Engineer: The target is the mRNA interferase MazF from Actinomycetes.

Its sequence is: MVNPRFGEVWNAPSGSVLPGGMLCLIVSSDDFNRIRRQYVIVEVVADQLSGDAIICDLGPIGVALTGAPFTVGSSWFAEAESPLAVLDKPIARRAADQIRAILGP

The starting minibinder is: SERREERFRAAYDLNRDGYARLARWIGEDDAREIVFGFLDEHPEVDPASYASGEDLRRKHRGELRVYFIRAALERAAAS

Folding the sequences together gives this model.
């Protein structure tokens, strides 16, 4: 049973655009993920889409779309075996902080 | 050769943004080597297959992107 963790980048199944799945970064905490069996994620794309998009640069991996987080269930990872990458904690925390910043007070 | 360059162009056209990011991080010469490594593993990716359905192109674009990410991370880890 796969258990995605905070800061991991996964190649997960998605809509029609990428038959091999969508790249996503896990931004929900390990405790939330374990208790809920749900994951808040952001899509990871190859490069920046526009100059005014809310994004987090992940270096060679690509760009996390931190302006558009969403929640998925564990079935999203049913066919995945392992994460594609594990981000350094400061980078993962930066992405999570950007998401916190778009939430209202 | 001309055939080799045609295959490179096919891979480039599949994932221009991914190639550009890879080349930015590791340099153009090394990025070209990575693309040829991918093509060695994926003989079906070539100009002749370009007329195939969009689903096939999308599949190989995704595989190429994963290949680029792994190659870049391996080089970063070796530094």
């Amino acid at each position: 049973m796969v258990n995605p963790r905070f800061g991991e980048v996964w190649n997960a199944p998605s809509g029609s655009v990428l038959p091999g799945g969508m790249l996503c970064l896990i931004v929900s905490s390990d405790d939330f993920n374990r208790i809920r069996r749900q994951y808040v994620i952001v899509e990871v794309v190859a490069d920046q889409l526009s100059g005014d998009a809310i994004i987090c640069d992940l270096g060679p991996i690509g760009v996390a779309l931190t302006g558009a987080p969403f929640t998925v269930g564990s079935s999203w990872f049913a066919e995945a075996e392992s994460p594609l990458a594990v981000l350094d904690k400061p980078i993962a925390r930066r992405a999570a902080d950007q998401i916190r910043a778009i939430l209202g007070p | 050769s001309e055939r080799r360059e045609e295959r490179f162009r096919a891979a480039y056209d599949l994932n221009r943004d991914g190639y550009a990011r890879l080349a930015r991080w590791i340099g153009e010469d090394d990025a070209r080597e990575i693309v040829f490594g991918f093509l060695d593993e994926h003989p079906e990716v070539d100009p002749a297959s370009y007329a195939s359905g969009e689903d096939l192109r999308r599949k190989h674009r995704g595989e190429l992107r994963v290949y680029f990410i792994r190659a870049a991370l391996e080089r970063a880890a070796a530094s």

Analyst: Every structure and every change in binding here is a computer prediction rather than a measurement.

Engineer: What does D17A+W25Y+R58M do for the binder?

Analyst: It is predicted to be very helpful, and becomes the baseline. On helix 1, Y25 lies against target G59 and P60 as tryptophan did, though without the hydrogen bond to the G59 backbone, and binder R21 gains contact with P60. A17 eases away from target D47, while M58 on helix 4 only grazes target P19 and G20. Removing an acid beside D47 may relieve repulsion, but the three substitutions share the credit.

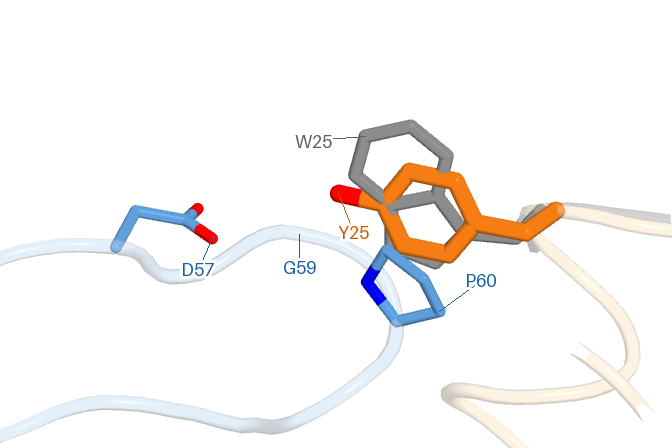
Binder W25Y beside target D57, G59 and P60, with the old side chain gray, the new one orange and target residues blue. Dashes in these pictures mark polar contacts in a single prediction; some don't hold up in repeat predictions, and the text doesn't count them.

Engineer: What about G18A+D55N+I69E on that baseline?

Analyst: That is predicted to be very harmful. No reliable bound arrangement emerges, so only the old contacts offer clues. Binder G18 and D55 just brush the target, whereas I69 on helix 4 rests on target strand residues I61 and L84. A charge against those hydrophobic side chains is a likely cost.

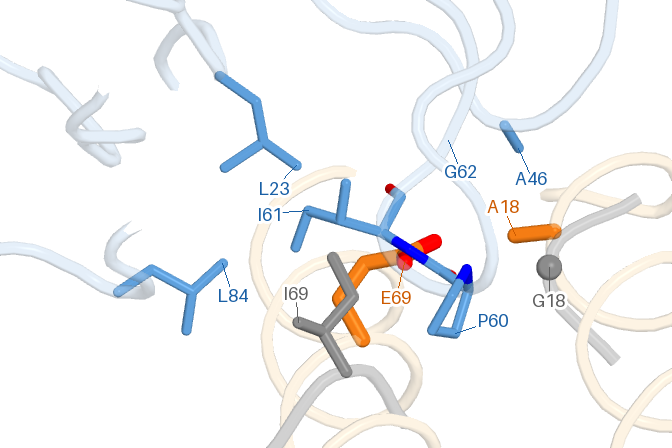
Binder I69E and G18A, with target A46, I61 and L84.

Engineer: And D55N+K59G+I69T?

Analyst: It too is predicted to be strongly harmful, leaving the binder's placement uncertain. Threonine is branched like isoleucine, but would bring a hydroxyl to target I61 and L84. Binder K59 only skims target P19 and G20, yet a glycine there could loosen helix 4.

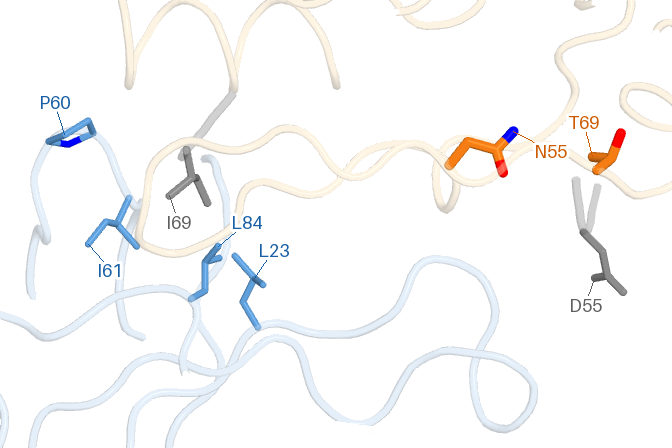
Binder I69T and D55N overlaid on the earlier design's pose, with target L23, P60, I61 and L84.

Engineer: How does A17I+Y25V+I69T fare?

Analyst: The prediction is very harmful, with no trustworthy complex. Besides making binder position 69 more polar, it removes the ring that covers target G59 and P60 and adds bulk near target A46 and D47. Any of these could contribute.

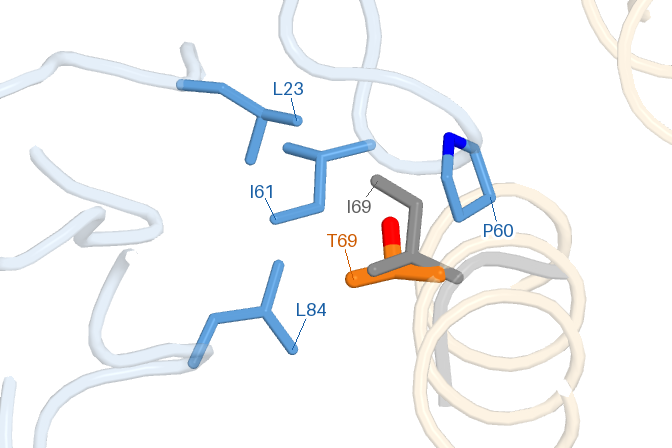
Binder I69T placed on the earlier design's pose, near target L23, P60, I61 and L84.

Engineer: What happens with Y25T+G62H+V66T?

Analyst: This design is predicted to be very harmful. Binder H62 reaches much further than glycine, hydrogen bonding to target N11 and the G20 backbone and touching G21 through L23. However, binder T25 keeps target P60 while losing G59, and binder position 66 shifts from target N11 to L84. The lost contacts may matter more than the new ones, so a busier interface need not be a better one.

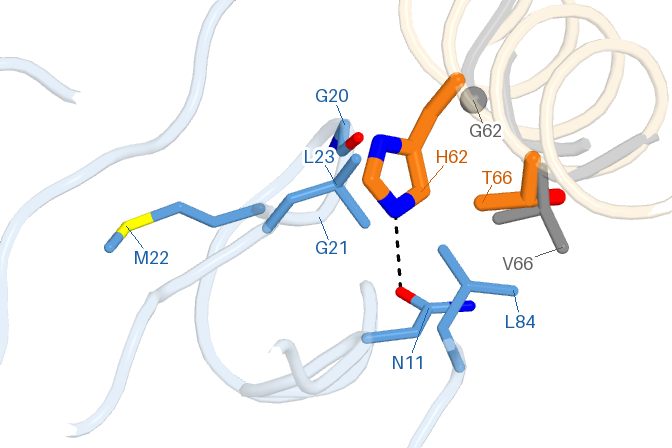
Binder G62H and V66T among target N11, G20, G21, M22, L23 and L84.

Engineer: What does D13E+D55Y give?

Analyst: It is predicted to be helpful, and both substitutions join the baseline. On helix 4, D55 hardly reached target P19, whereas Y55 settles against it, and binder M58 picks up target L18. An aromatic face suits a proline ring, which plausibly explains the gain. Binder position 13 has no lasting target contact either way, though its effect is not separated out.

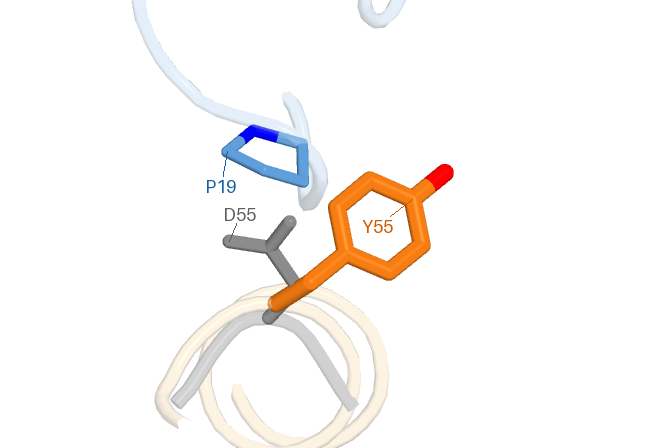
Binder D55Y next to target P19.

Engineer: From there, how about R65E+L73M?

Analyst: The pair is predicted to be severely harmful, and yields no dependable bound structure. In the baseline, R65 on helix 4 lies along target L23 and A46 and hydrogen bonds to the I61 backbone. Glutamate is shorter and cannot donate that bond. Replacing binder L73 may also disturb its contact with target I61.

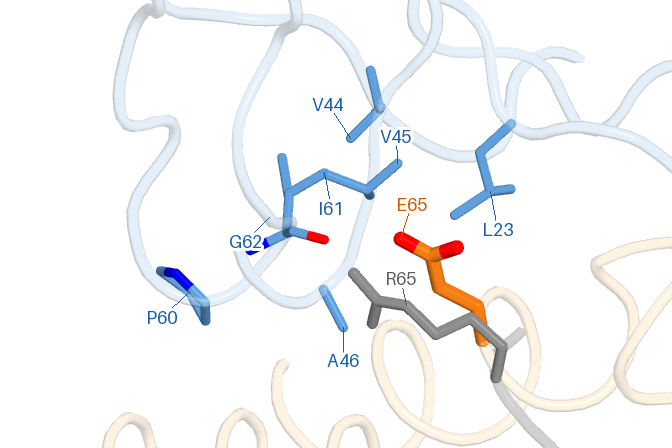
Binder R65E superimposed on the earlier design's pose, with target L23, V45, A46 and I61.

Engineer: And R21D+K59Y+G62S?

Analyst: Very harmful is the prediction here too, with the binding position unresolved. R21 on helix 1 forms a salt bridge with target D57 and hydrogen bonds to the backbones of target A46 and G59. Aspartate would probably forfeit these and repel D57. The other substitutions alter binder residues at the edge of target G20, and may add to the damage.

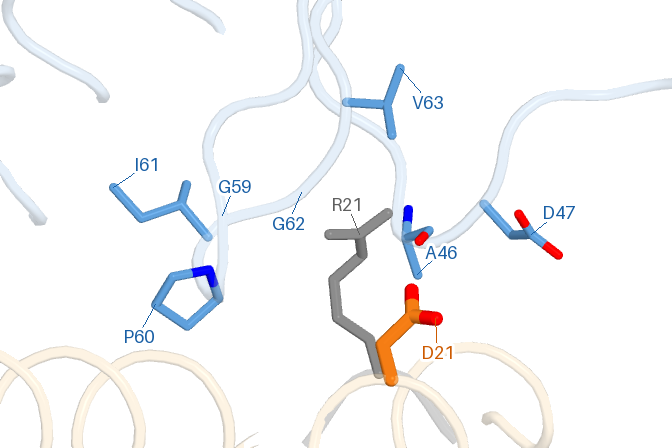
Binder R21D set on the earlier design's pose, near target A46, D47, G59 and P60.

Engineer: What is the outcome for A23V+A51R+R65N?

Analyst: It is predicted to be strongly harmful. Binder positions 23 and 51 have no steady hold on the target before or after. N65 only brushes target L23, giving up A46 and the bond to the I61 backbone, while binder R21 and A72 both lose target P60. Asparagine can donate hydrogen bonds, but seems too short to deliver them here.

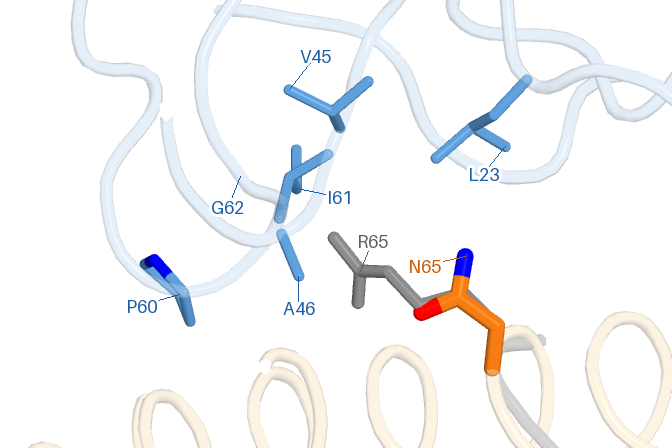
Binder R65N facing target L23, A46, P60 and I61.

Engineer: How does G62S+R65M+A72I compare with the baseline?

Analyst: It is predicted to be very harmful, and no convincing complex forms. Methionine offers much of arginine's length without its hydrogen bonding tip, which suggests that a greasy stalk is insufficient. Still, binder A72 already sits against target P60, so isoleucine could crowd it, and binder S62 adds a side chain near target G20.

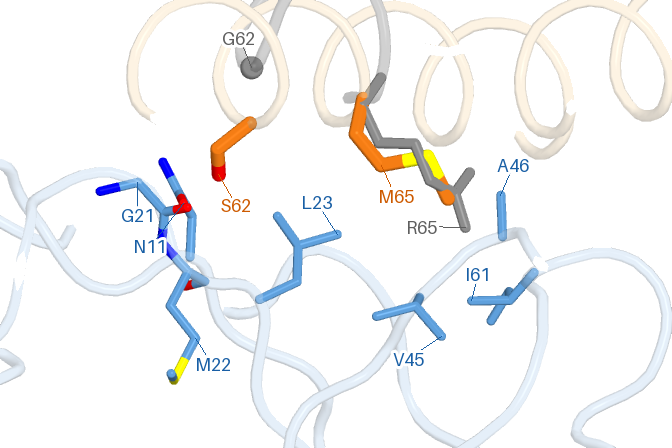
Binder R65M and G62S, with target N11, L23, V45, A46 and I61.

Engineer: What about R21Y+Y25L?

Analyst: These helix 1 substitutions are predicted to be highly harmful together, leaving no clear docking arrangement. Tyrosine cannot replace arginine's charge pairing with target D57, and leucine lacks the flat face that binder Y25 presents to target G59 and P60. Both losses could matter.

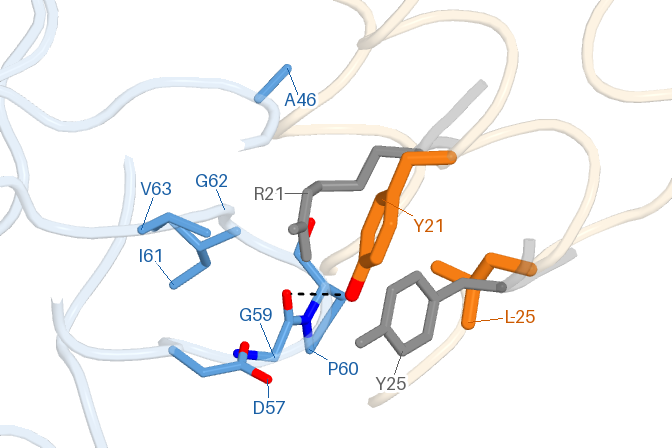
Binder R21Y and Y25L beside target A46, D57, G59 and P60.

Engineer: And Y25H+R65F?

Analyst: That design is predicted to be very harmful. Binder H25 still covers target G59 and P60, and F65 lies against target L23, V44, V45 and A46. What disappears is the hydrogen bond to the target I61 backbone, along with binder R70's contact with target L84. The site appears to want a donor for its backbone as well as nonpolar contact, although H25 may share the blame.

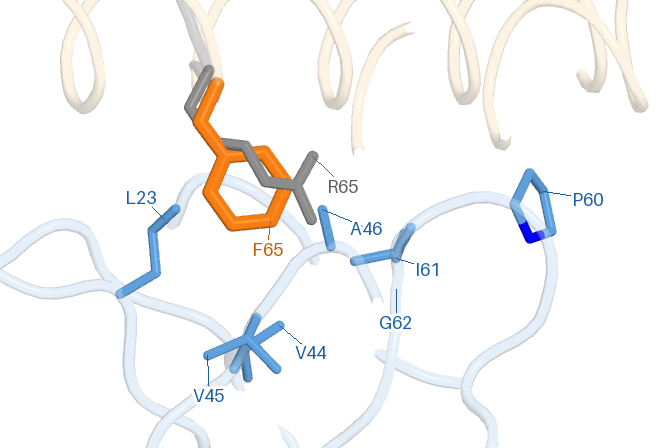
Binder R65F among target L23, V44, V45, A46 and I61.

Engineer: What comes of R21Q+Y25M?

Analyst: A strongly harmful effect is predicted, and the binder cannot be placed with confidence. Glutamine can hydrogen bond, but it is shorter than arginine and has no charge for target D57. Methionine meanwhile swaps a rigid ring for a flexible chain, which may cover target G59 and P60 less well.

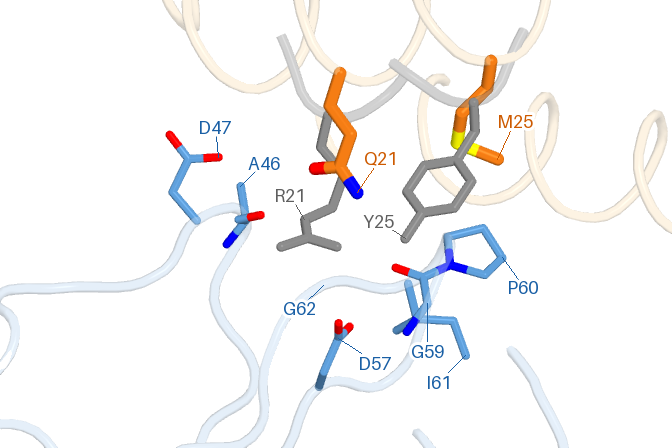
Binder R21Q and Y25M near target A46, D57, G59 and P60.

Engineer: How does I26V+V35L+L64A do?

Analyst: It is predicted to be helpful, so all three carry forward into the baseline. They sit on binder helices 1, 2 and 4 respectively, and none keeps contact with the target before or after. Binder M58 even loses target L18. The contacts do not explain the gain; an adjustment in how the binder's helices fit together is one possibility.

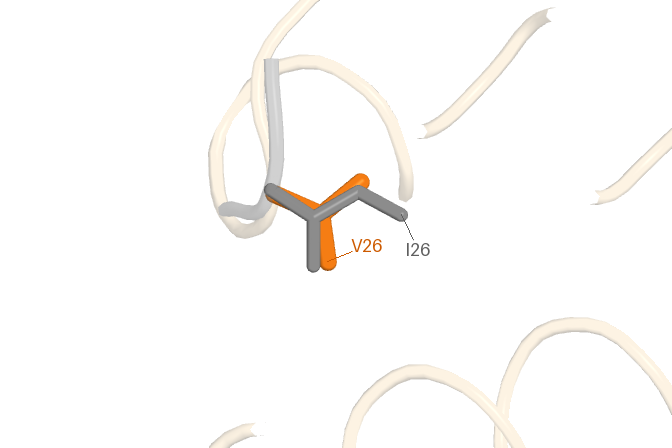
Binder I26V, with no target residue near enough to draw.

Engineer: On that baseline, what about R21V+Y25Q+V66Y?

Analyst: The combination is predicted to be very harmful, without a credible bound structure. Valine can supply neither the salt bridge to target D57 nor arginine's bonds to the backbone nearby. Glutamine removes the ring over target P60, and tyrosine puts a large group where binder V66 meets target N11. Each is a plausible cost.

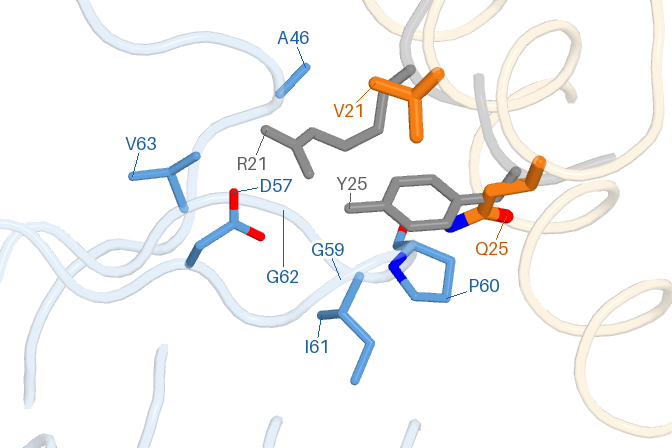
Binder R21V and Y25Q mapped onto the earlier design's pose, with target A46, D57, G59 and P60.

Engineer: And A51R+Y55E+M58R?

Analyst: This is predicted to be strongly harmful. Binder Y55 and M58 both rest on target P19 in the baseline, but E55 lets go and R58 only skims target L18 and P19. Binder V66 loses target N11, and R65 moves its backbone bond from target I61 to V44. Binder R51 stays out of steady contact. Losing the nonpolar cover over the proline is the likeliest explanation.

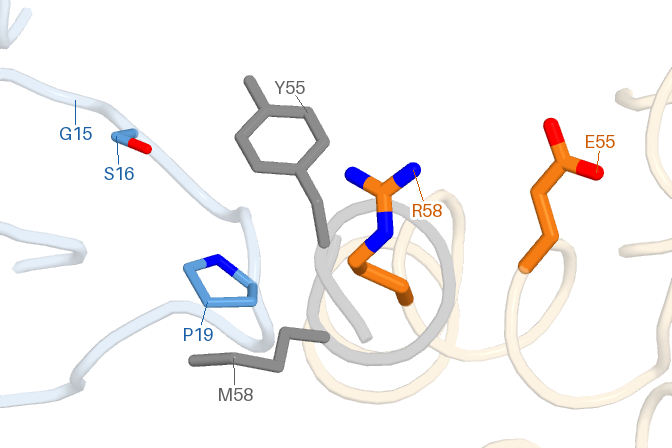
Binder M58R and Y55E by target G15, S16 and P19.

Engineer: What does G18E+F36R+H60S do?

Analyst: It is predicted to be harmful, though less drastically. On helix 1, E18 presses against target A46, which glycine scarcely touched, while binder R65 loses both A46 and its bond to the target I61 backbone. Glutamate may be displacing the arginine. Binder positions 36 and 60 make no persistent target contact, but could act through the fold.

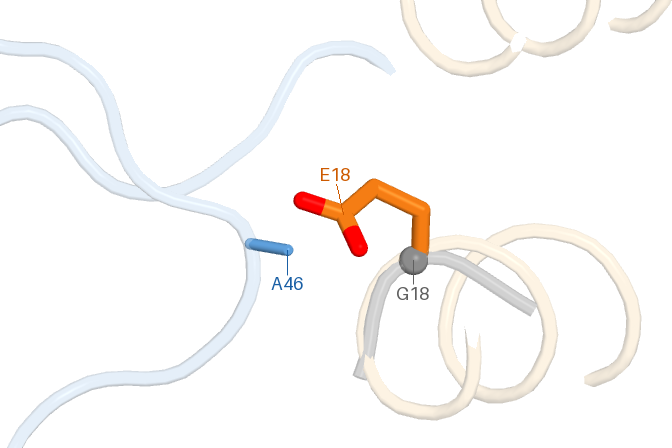
Binder G18E beside target A46.

Engineer: How about Y55F+I69V+E74A?

Analyst: That is predicted to be harmless, essentially neutral, and the baseline stays. Binder F55 keeps target P19, suggesting the tyrosine hydroxyl is dispensable. V69 keeps target I61 and L84, and binder position 74 remains off the interface. Valine is about the size of threonine, so polarity seems more important than a little lost bulk at position 69, though the threonine designs carry other substitutions too.

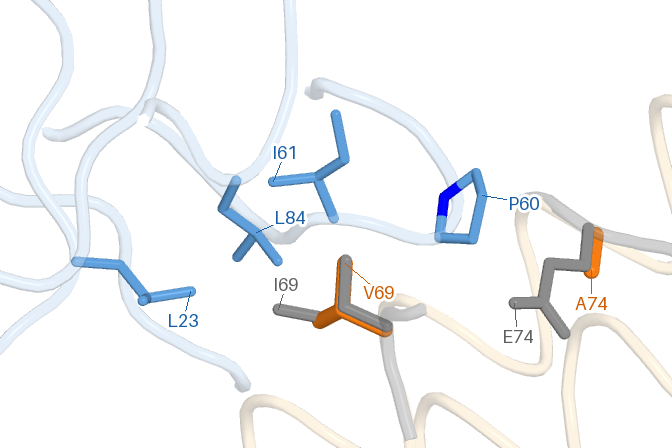
Binder I69V and E74A, with target L23, P60, I61 and L84.

Engineer: And M58Q+K59R+V66W?

Analyst: It is predicted to be very harmful. Binder Q58 still meets target P19, R59 grazes target G20, and W66 keeps target N11 while adding L84. These contacts do not account for the drop. Tryptophan may be too bulky, or glutamine too polar for the proline.

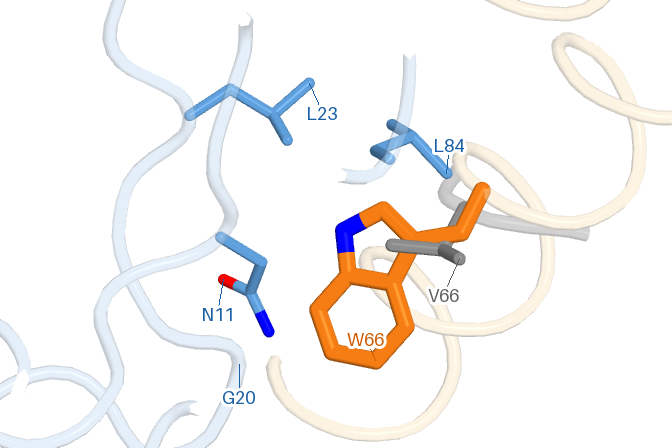
Binder V66W near target N11, G20, L23 and L84.

Engineer: Which design comes out best overall?

Analyst: The one combining D17A+W25Y+R58M, D13E+D55Y and I26V+V35L+L64A. It is predicted to bind far better than the start, and its interface is modelled with confidence.

Its sequence is: SERREERFRAAYELNRAGYARLARYVGEDDAREILFGFLDEHPEVDPASYASGEYLRMKHRGEARVYFIRAALERAAAS

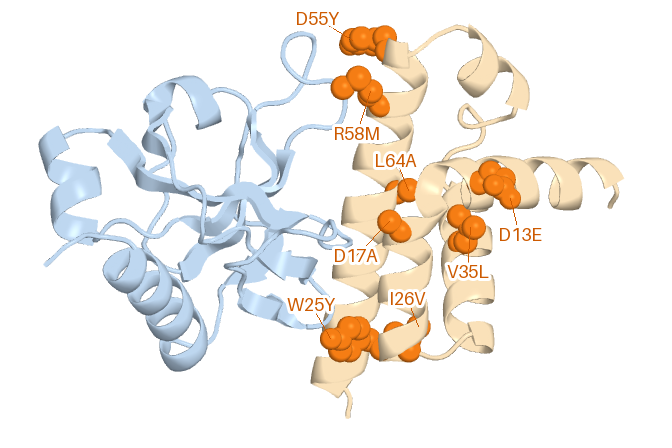
The whole final complex, with the target pale blue, the binder pale orange and side chains that differ from the start as orange spheres.

Engineer: So what does this target want from a binder?

Analyst: The predictions favor arginine at binder positions 21 and 65. R21 pairs with target D57 and bonds to the A46 and G59 backbones. R65 lies along target L23 and A46 and bonds to the V45 and I61 backbones. Every design replacing either is predicted to be much worse, although always with other substitutions present.

Around them, the predictions favor aromatic rings against the target's loop prolines: tyrosine at binder position 25 for P60, and tyrosine or phenylalanine at 55, alongside M58, for P19. Binder position 69 suits isoleucine or valine against target I61 and L84. Binder V66, R70, A72 and L73 complete that face, meeting target N11, L84, P60 and I61 respectively.

They disfavor polar side chains at binder position 69, charges facing target P19 and, more tentatively, added bulk at binder positions 18, 62 and 66. Substitutions away from the interface can be worthwhile, while extra contacts gained at the expense of the arginines or the rings are best avoided.